# A nanobody against 5-hydroxyisourate hydrolase, swap by swap

The starting design is a nanobody that meets its target, 5-hydroxyisourate hydrolase, with its CDR loops and part of its framework. Nothing here has been assayed: the structures and all effects on binding are a model's predictions.

Target sequence: MSTLSTHVLDAVSGNPATGMRVEVQSRSQTGADPQTVGSGTTNDDGRVAELVPEGLAPGDYRIVFATGEWFAAQGVTGFYPEVAITFTVDEERHYHVPVLLSPFAFSTYRGS

Starting nanobody: EVQLVESGGGLVQAGGSLRLSCVASGIILEGHFLAWYRQPPGNERDWVATIVEGMTEYADSVKGRFTVSRDNAKNTLYLQMNSLEPEDTATYYCWDRDADIWGQGTLVTVSS

The predicted pose of the binder on its target:
Amino acid sequence: MSTLSTHVLDAVSGNPATGMRVEVQSRSQTGADPQTVGSGTTNDDGRVAELVPEGLAPGDYRIVFATGEWFAAQGVTGFYPEVAITFTVDEERHYHVPVLLSPFAFSTYRGS
Amino acid sequence: EVQLVESGGGLVQAGGSLRLSCVASGIILEGHFLAWYRQPPGNERDWVATIVEGMTEYADSVKGRFTVSRDNAKNTLYLQMNSLEPEDTATYYCWDRDADIWGQGTLVTVSS
């Protein structure tokens, strides 16, 4: 079983994105609704260390960041009501899927 | 002494290019959240670009023209500026969020 973490940083200010809701969903092969397999809220450092405490089996997953409500709480107009990143788990390891966020752009990569 | 020192500024014609350097001493830049800001004459300091881990982000006004990078062996942060416009005229500052230090700034003047 694999593990998953994230870290969200505000590119403009350098501050961690504290209090952001994050959800992890499995993908269905039949087109049925996605199933939530984990969730968390970013801490004071902008992190969720263990998004799926029960672990991830091999497969495709989607991590969804509630960026719209976070921007609204900051009084900032942003482009992203949410940011959703689909990724593949195909090895038993720790996966780190961070986000560097600005109002009109974001970046991510597979970390460790 | 811990410090950041910018260099590479100067006078350049519109459409030209410059590369700014930000050399750190007394700290190691690798792994840090690093950013460039600029202050146009008579205006507030504006965010330009951020690099942290494997991620970069840019202000809309410079996207596609500017590239931020880091050379860990030289402990140096760079800003490559291409297709310069008169509106890019400013004093450019580098910032290390983790150490909470700023450079002294380097002036870039873009003539029409």
């Amino acid at each position: 079983m694999s593990t998953l973490s994230t870290h969200v940083l505000d590119a403009v200010s350098g501050n961690p994105a504290t209090g952001m809701r994050v959800e992890v969903q499995s993908r269905s092969q039949t087109g049925a609704d996605p199933q939530t397999v984990g969730s968390g809220t970013t801490n004071d450092d902008g992190r969720v260390a263990e998004l799926v405490p029960e672990g991830l089996a091999p497969g495709d997953y989607r991590i969804v960041f509630a960026t719209g409500e976070w921007f609204a709480a900051q009084g900032v107009t942003g482009f992203y009501p949410e940011v959703a990143i689909t990724f593949t788990v195909d090895e038993e390891r720790h996966y780190h899927v961070p986000v560097l966020l600005s109002p009109f752009a974001f970046s991510t990569y597979r970390g460790s | 002494e811990v410090q950041l020192v910018e260099s590479g500024g100067g006078l350049v014609q519109a459409g030209g290019s410059l590369r700014l350097s930000c050399v750190a001493s007394g700290i190691i830049l690798e792994g840090h959240f690093l950013a460039w800001y600029r202050q146009p004459p008579g205006n507030e300091r504006d965010w330009v670009a951020t690099i942290v881990e494997g991620m970069t982000e840019y202000a809309d006004s410079v996207k596609g023209r500017f590239t931020v990078s880091r050379d860990n062996a030289k402990n140096t942060l760079y800003l490559q500026m291409n297709s310069l416009e008169p509106e890019d005229t400013a004093t450019y500052y580098c910032w290390d969020r983790d150490a909470d230090i700023w450079g002294q700034g380097t002036l870039v003047t873009v003539s029409s």

Residues are numbered sequentially along each chain, not by an antibody scheme. The binder's Y37, W47, T50 and R97 hydrogen-bond to the backbone of the target's A11–G14 loop, with binder F33 and W95 alongside. CDR2 lies across target L100 and reaches the stretch from target A105 to Y109.

Each step makes swaps in the binder and is compared with the parent, the best design so far.

## CDR2 and its CDR1 neighbour

Is G54F with M55N tolerated without loss of predicted affinity? No, affinity is expected to drop sharply. The parent's G54 only grazes target Y109, but M55 nestles among target P98–L100 and S107–Y109. The model cannot place the variant reliably. A short, polar asparagine probably fills methionine's space poorly, though the new phenylalanine could also be responsible.

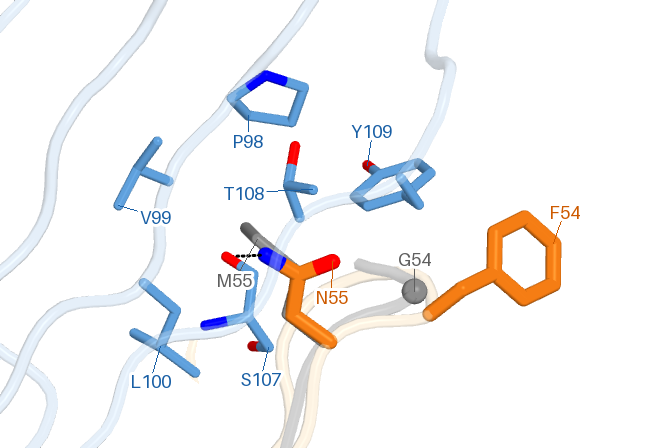
G54F and M55N beside target P98–L100 and S107–Y109, with old side chains gray, new ones orange and target residues blue. Throughout, dashed lines are the polar contacts of just the one model drawn; the description keeps to bonds found in a majority of the models.

What is the verdict on T50F: a help, a hindrance or neither? A major hindrance to predicted binding. The binder's T50 hydrogen-bonds to the backbone of target A11 and rests against that residue and target L100. Phenylalanine has no hydroxyl and needs much more room, which may be why no dependable binding arrangement emerges.

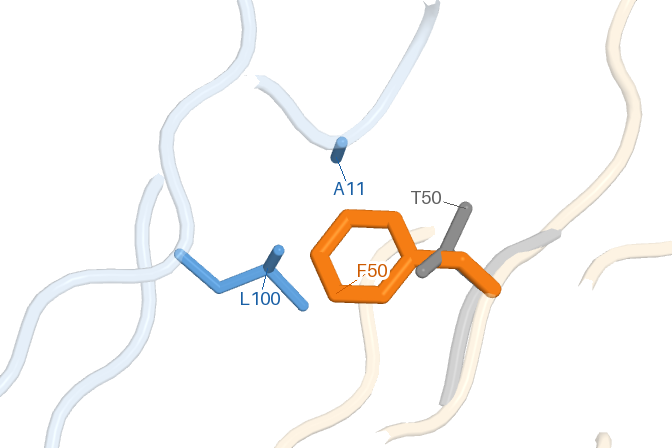
T50F overlaid on the parent's pose, near target A11 and L100.

How does F33L with E57K look for binding? Very poor: predicted binding deteriorates badly. In the parent, F33 covers target L9, A11 and G14, while E57 hydrogen-bonds to the backbone of target F106 and S107. The variant's placement is uncertain. Lysine cannot accept hydrogen bonds as glutamate does, a plausible cost, but this pair does not separate the swaps.

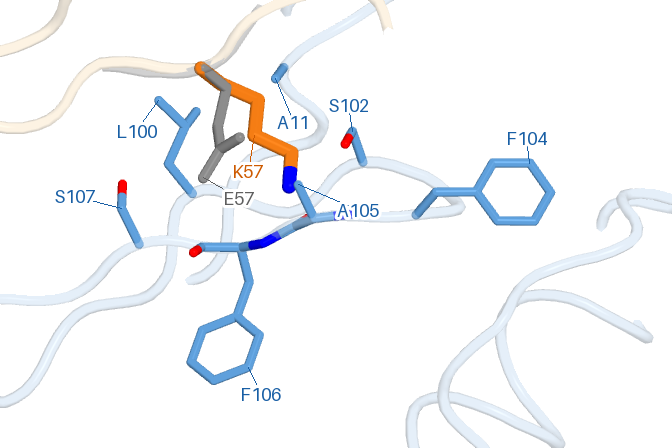
E57K overlaid on the parent's pose, near target A11, L100 and A105–S107.

Does F33L with G54R help or hurt? It helps predicted binding, and this becomes the parent. L33 keeps target L9 and G14 but lets go of A11. R54 lies against target Y109, offering the ring a long side chain where glycine had none, and binder E57 gains another hydrogen bond to target S107. Either swap could supply the benefit, but F33L's presence here makes lysine the likelier problem in the previous step.

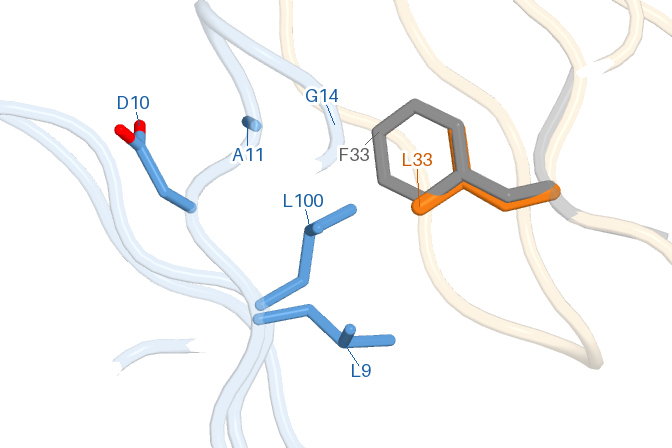
F33L beside target L9, A11 and G14.

Which way does T50I move binding? Steeply downward, the model predicts. I50 still touches target A11 and L100, but the hydrogen bond to the A11 backbone is gone. Isoleucine is branched like threonine, yet larger and without a hydroxyl. Together with T50F, this suggests that the site needs a small side chain able to satisfy the target's backbone.

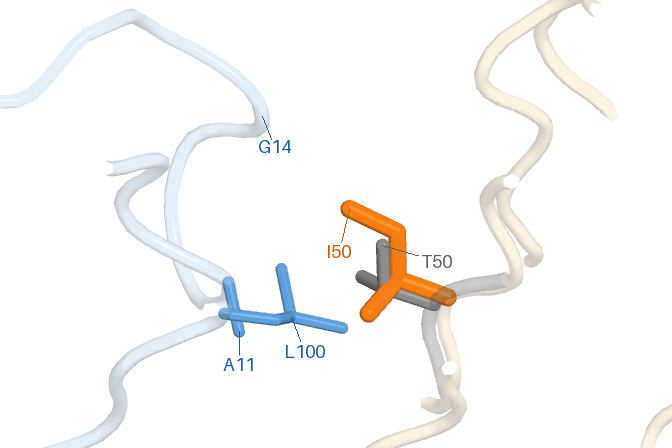
T50I beside target A11, G14 and L100.

## Around the target's G14 loop

Is R97W, in CDR3, tolerated? No, it brings a large predicted loss of affinity. The binder's R97 leans on target G14 and hydrogen-bonds to its backbone. With tryptophan, the model finds no convincing way to dock. A rigid ring system probably cannot reproduce the reach and hydrogen-bond geometry of a flexible arginine.

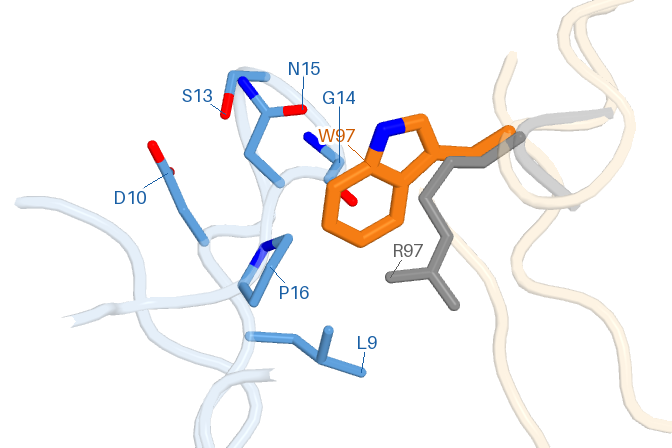
R97W overlaid on the parent's pose, near target S13–P16.

What is the verdict on L34N with D98Q? A help to predicted binding, and both swaps are carried forward. Neither position, in CDR1 and CDR3 respectively, touches the target consistently before or after. The contacts do not explain the gain, though an indirect effect on the binder's loops is possible.

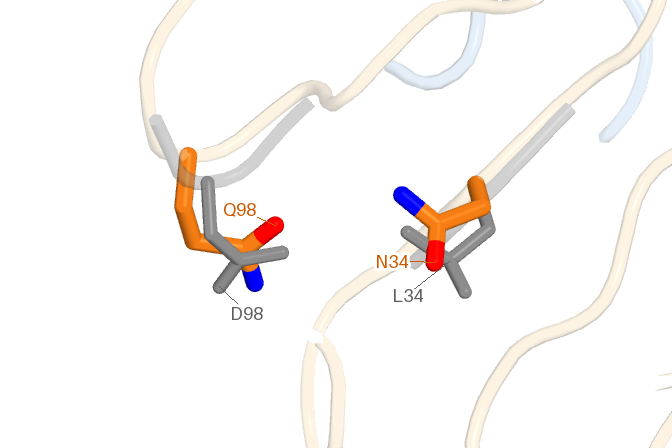
L34N and D98Q, with no target residue close enough to be drawn.

How does M55L with R97K look? Poor, as modelled binding weakens. L55 keeps target L100 and S107–Y109 but loses P98 and V99. K97 still touches target G14, but trades the backbone hydrogen bond for one to target N15 and no longer rests on P16, which the parent's arginine reaches. Binder L33 also loses target L9. Both swaps are conservative, yet their shorter reach seems to matter.

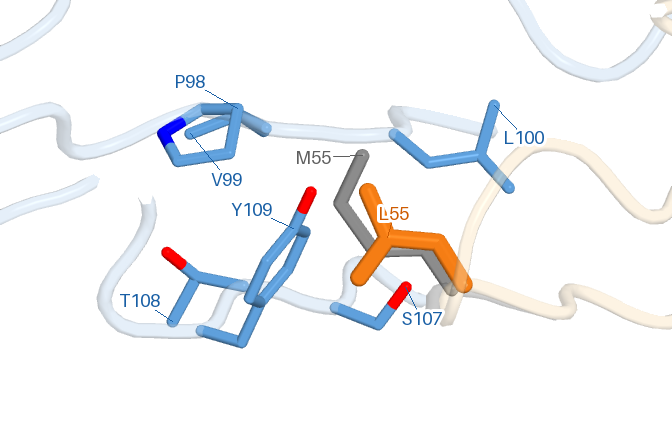
M55L among target P98–L100 and S107–Y109.

## The flanks of target L9 and L100

Does L33F with R54G help or hurt? It hurts predicted binding considerably. The pair restores the starting residues at both positions: F33 regains target A11, while G54 is left just brushing target Y109. This supports the earlier gain from L33 and R54 without dividing the credit, and shows that an extra contact need not mean a better design.

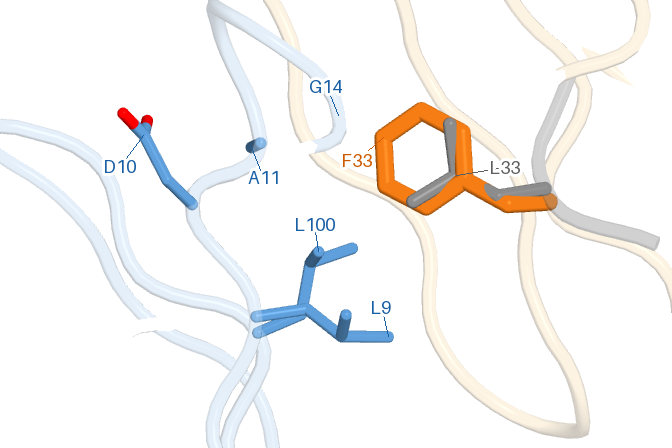
L33F beside target L9, A11 and G14.

In which direction does E57V shift binding? Upward in the prediction, making this the new parent. V57 keeps glutamate's contacts with target A11, L100, A105 and F106 while giving up its hydrogen bonds to F106 and S107. Binder T56 loses its backbone bond to target S107 too, and binder W95 picks up target S13. The pocket is largely nonpolar, so a compact hydrophobic group probably suits it better than a charge that must shed water to enter.

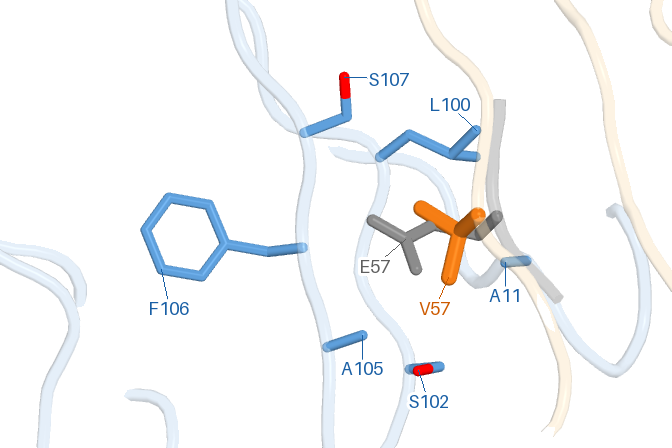
E57V among target A11, L100 and A105–S107.

Can M55V with R97Y be made without losing affinity? No, computed affinity falls a long way. The variant has no trustworthy docked structure, so its contacts are unknown. Valine is probably too short to span from target P98 to Y109 as methionine does, and tyrosine puts a ring where arginine bonds to target G14. Either could account for the loss.

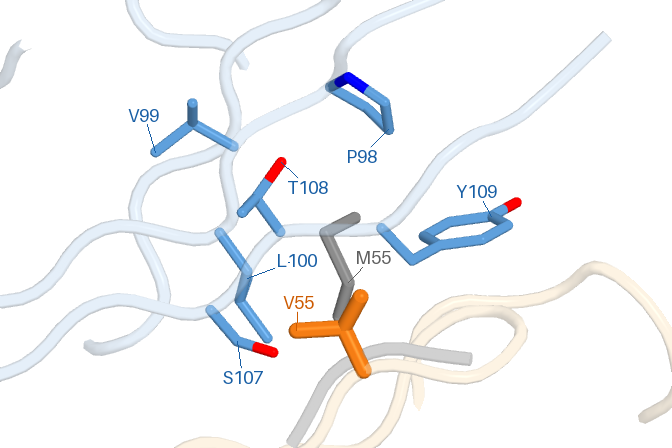
M55V overlaid on the parent's pose, near target P98–L100 and S107–Y109.

Is L33I a help, a hindrance or neither? A hindrance, according to the model. The parent's leucine touches both target L9 and G14, whereas isoleucine keeps only L9. The two side chains are equal in size and similarly greasy, so shape is the likely difference: isoleucine branches closer to the backbone.

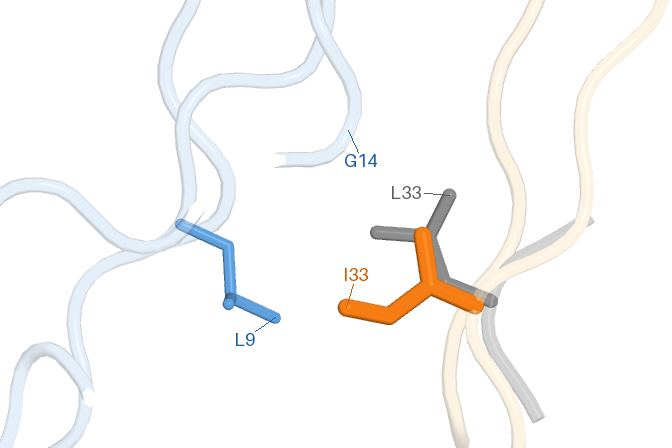
L33I beside target L9 and G14.

How does V52I with E53D look for binding? Unremarkable: predicted binding is about the same, and the parent stays. I52 meets target L9 and L100 just as valine does. D53 remains against target Y109 but loses glutamate's hydrogen bond to it. That bond may be dispensable, or the larger isoleucine may offset its loss.

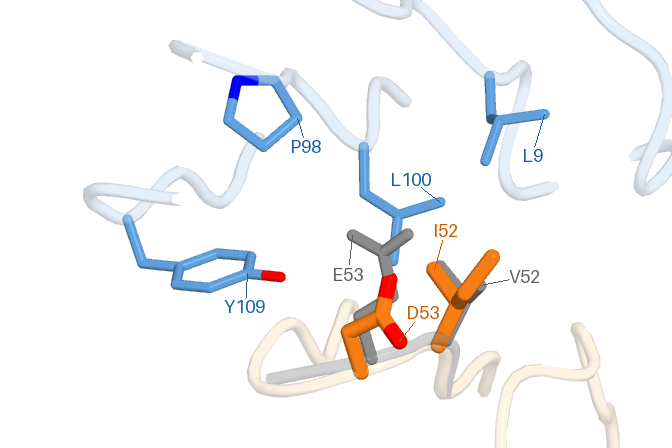
V52I and E53D near target L9, L100 and Y109.

Does L33S with Y58A help or hurt? It hurts in the model. S33 loses target L9 and makes only glancing contact with G14, while binder position 58 has no lasting target contact as either residue. A small, polar serine probably leaves the patch under-covered, although removing the tyrosine could have an indirect cost.

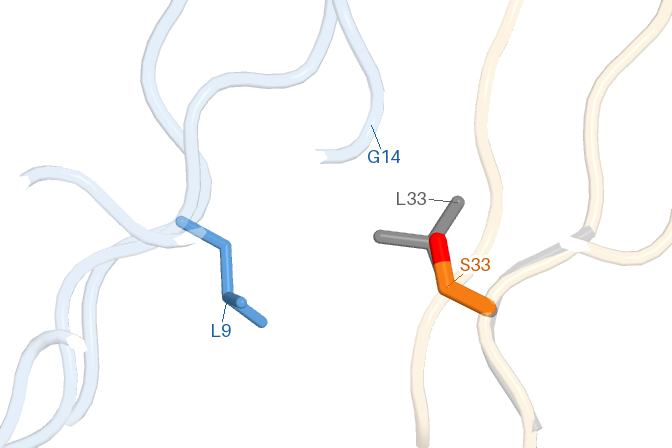
L33S near target L9 and G14.

## The far end of CDR2, and CDR3

Which way does binding go with T56F and R97H? Far downward, by prediction. The parent's T56 only skims target L100 and S107, while R97 bonds to target G14 and rests on P16. The model cannot settle on a complex. Histidine is likely too short to stand in for arginine, and the phenylalanine's own effect cannot be separated out.

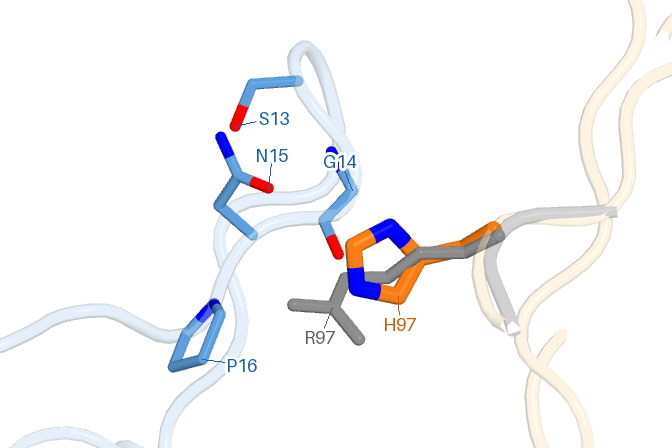
R97H overlaid on the parent's pose, near target S13–P16.

Is V57T with R97F tolerated? No, expected affinity is much lower, and the variant's position on the target is unclear. Threonine adds a hydroxyl to the nonpolar pocket around target L100, while phenylalanine cannot form arginine's hydrogen bond to target G14. Every aromatic tried at binder position 97 accompanies a large loss, so this says little about threonine itself.

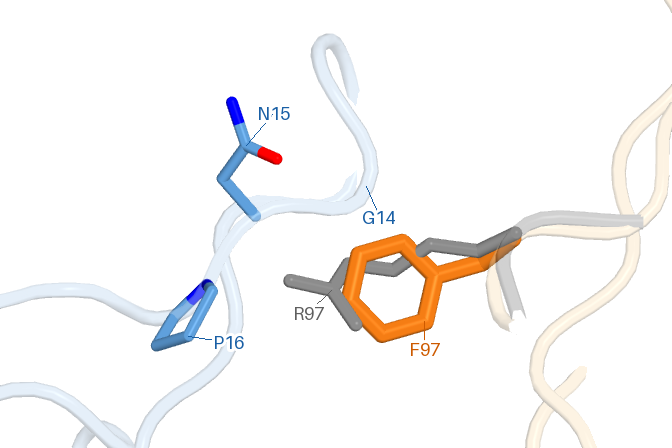
R97F overlaid on the parent's pose, near target G14, N15 and P16.

And the verdict on T56D with V57Q? A hindrance to predicted binding. D56 makes a backbone hydrogen bond to target S107. Q57 keeps valine's contacts and adds hydrogen bonds to target S102, S107 and the F106 backbone. As with glutamate here, those bonds may not repay the cost of burying a polar group, though the aspartate could share the blame.

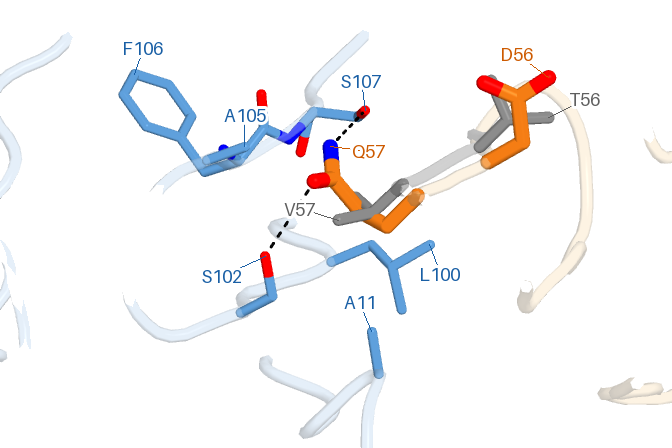
T56D and V57Q near target L100, S102, F106 and S107.

## What this target wants

The best design overall comes from the E57V step and carries F33L, L34N, G54R, E57V and D98Q. Its predicted binding is far better than the starting design's, and the model is confident of its interface.

Final nanobody: EVQLVESGGGLVQAGGSLRLSCVASGIILEGHLNAWYRQPPGNERDWVATIVERMTVYADSVKGRFTVSRDNAKNTLYLQMNSLEPEDTATYYCWDRQADIWGQGTLVTVSS

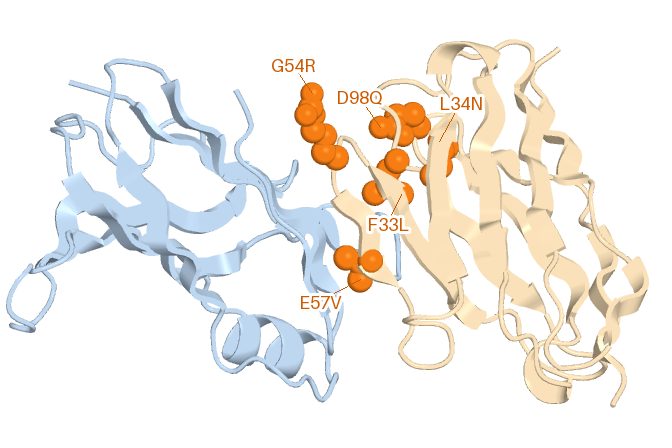
The final complex, with the target pale blue, the binder pale orange and side chains that differ from the start as orange spheres.

The predictions favor precise hydrogen bonds to the backbone of the target's A11–G14 loop. On the binder, that means a small hydroxyl-bearing threonine at 50 and a long arginine at 97. Y37 and W47 bond to the same loop and W95 lies against it, though none of these was varied.

Elsewhere they favor well-fitted nonpolar side chains on the binder: leucine at 33 between target L9 and G14, a flexible methionine at 55 spanning the P98 and Y109 stretches, and a compact valine at 57 beside target L100. Arginine at binder position 54, against target Y109, and the non-contacting N34 and Q98 are worth keeping, although each is supported only as part of a pair. Binder positions 52 and 53 accept a modest joint change.

The predictions argue against larger hydrophobic residues at binder position 50 and aromatics at 97. With less certainty, since those swaps came in pairs, they also disfavor shorter side chains at 55 and polar ones at 57, even when these bring extra hydrogen bonds.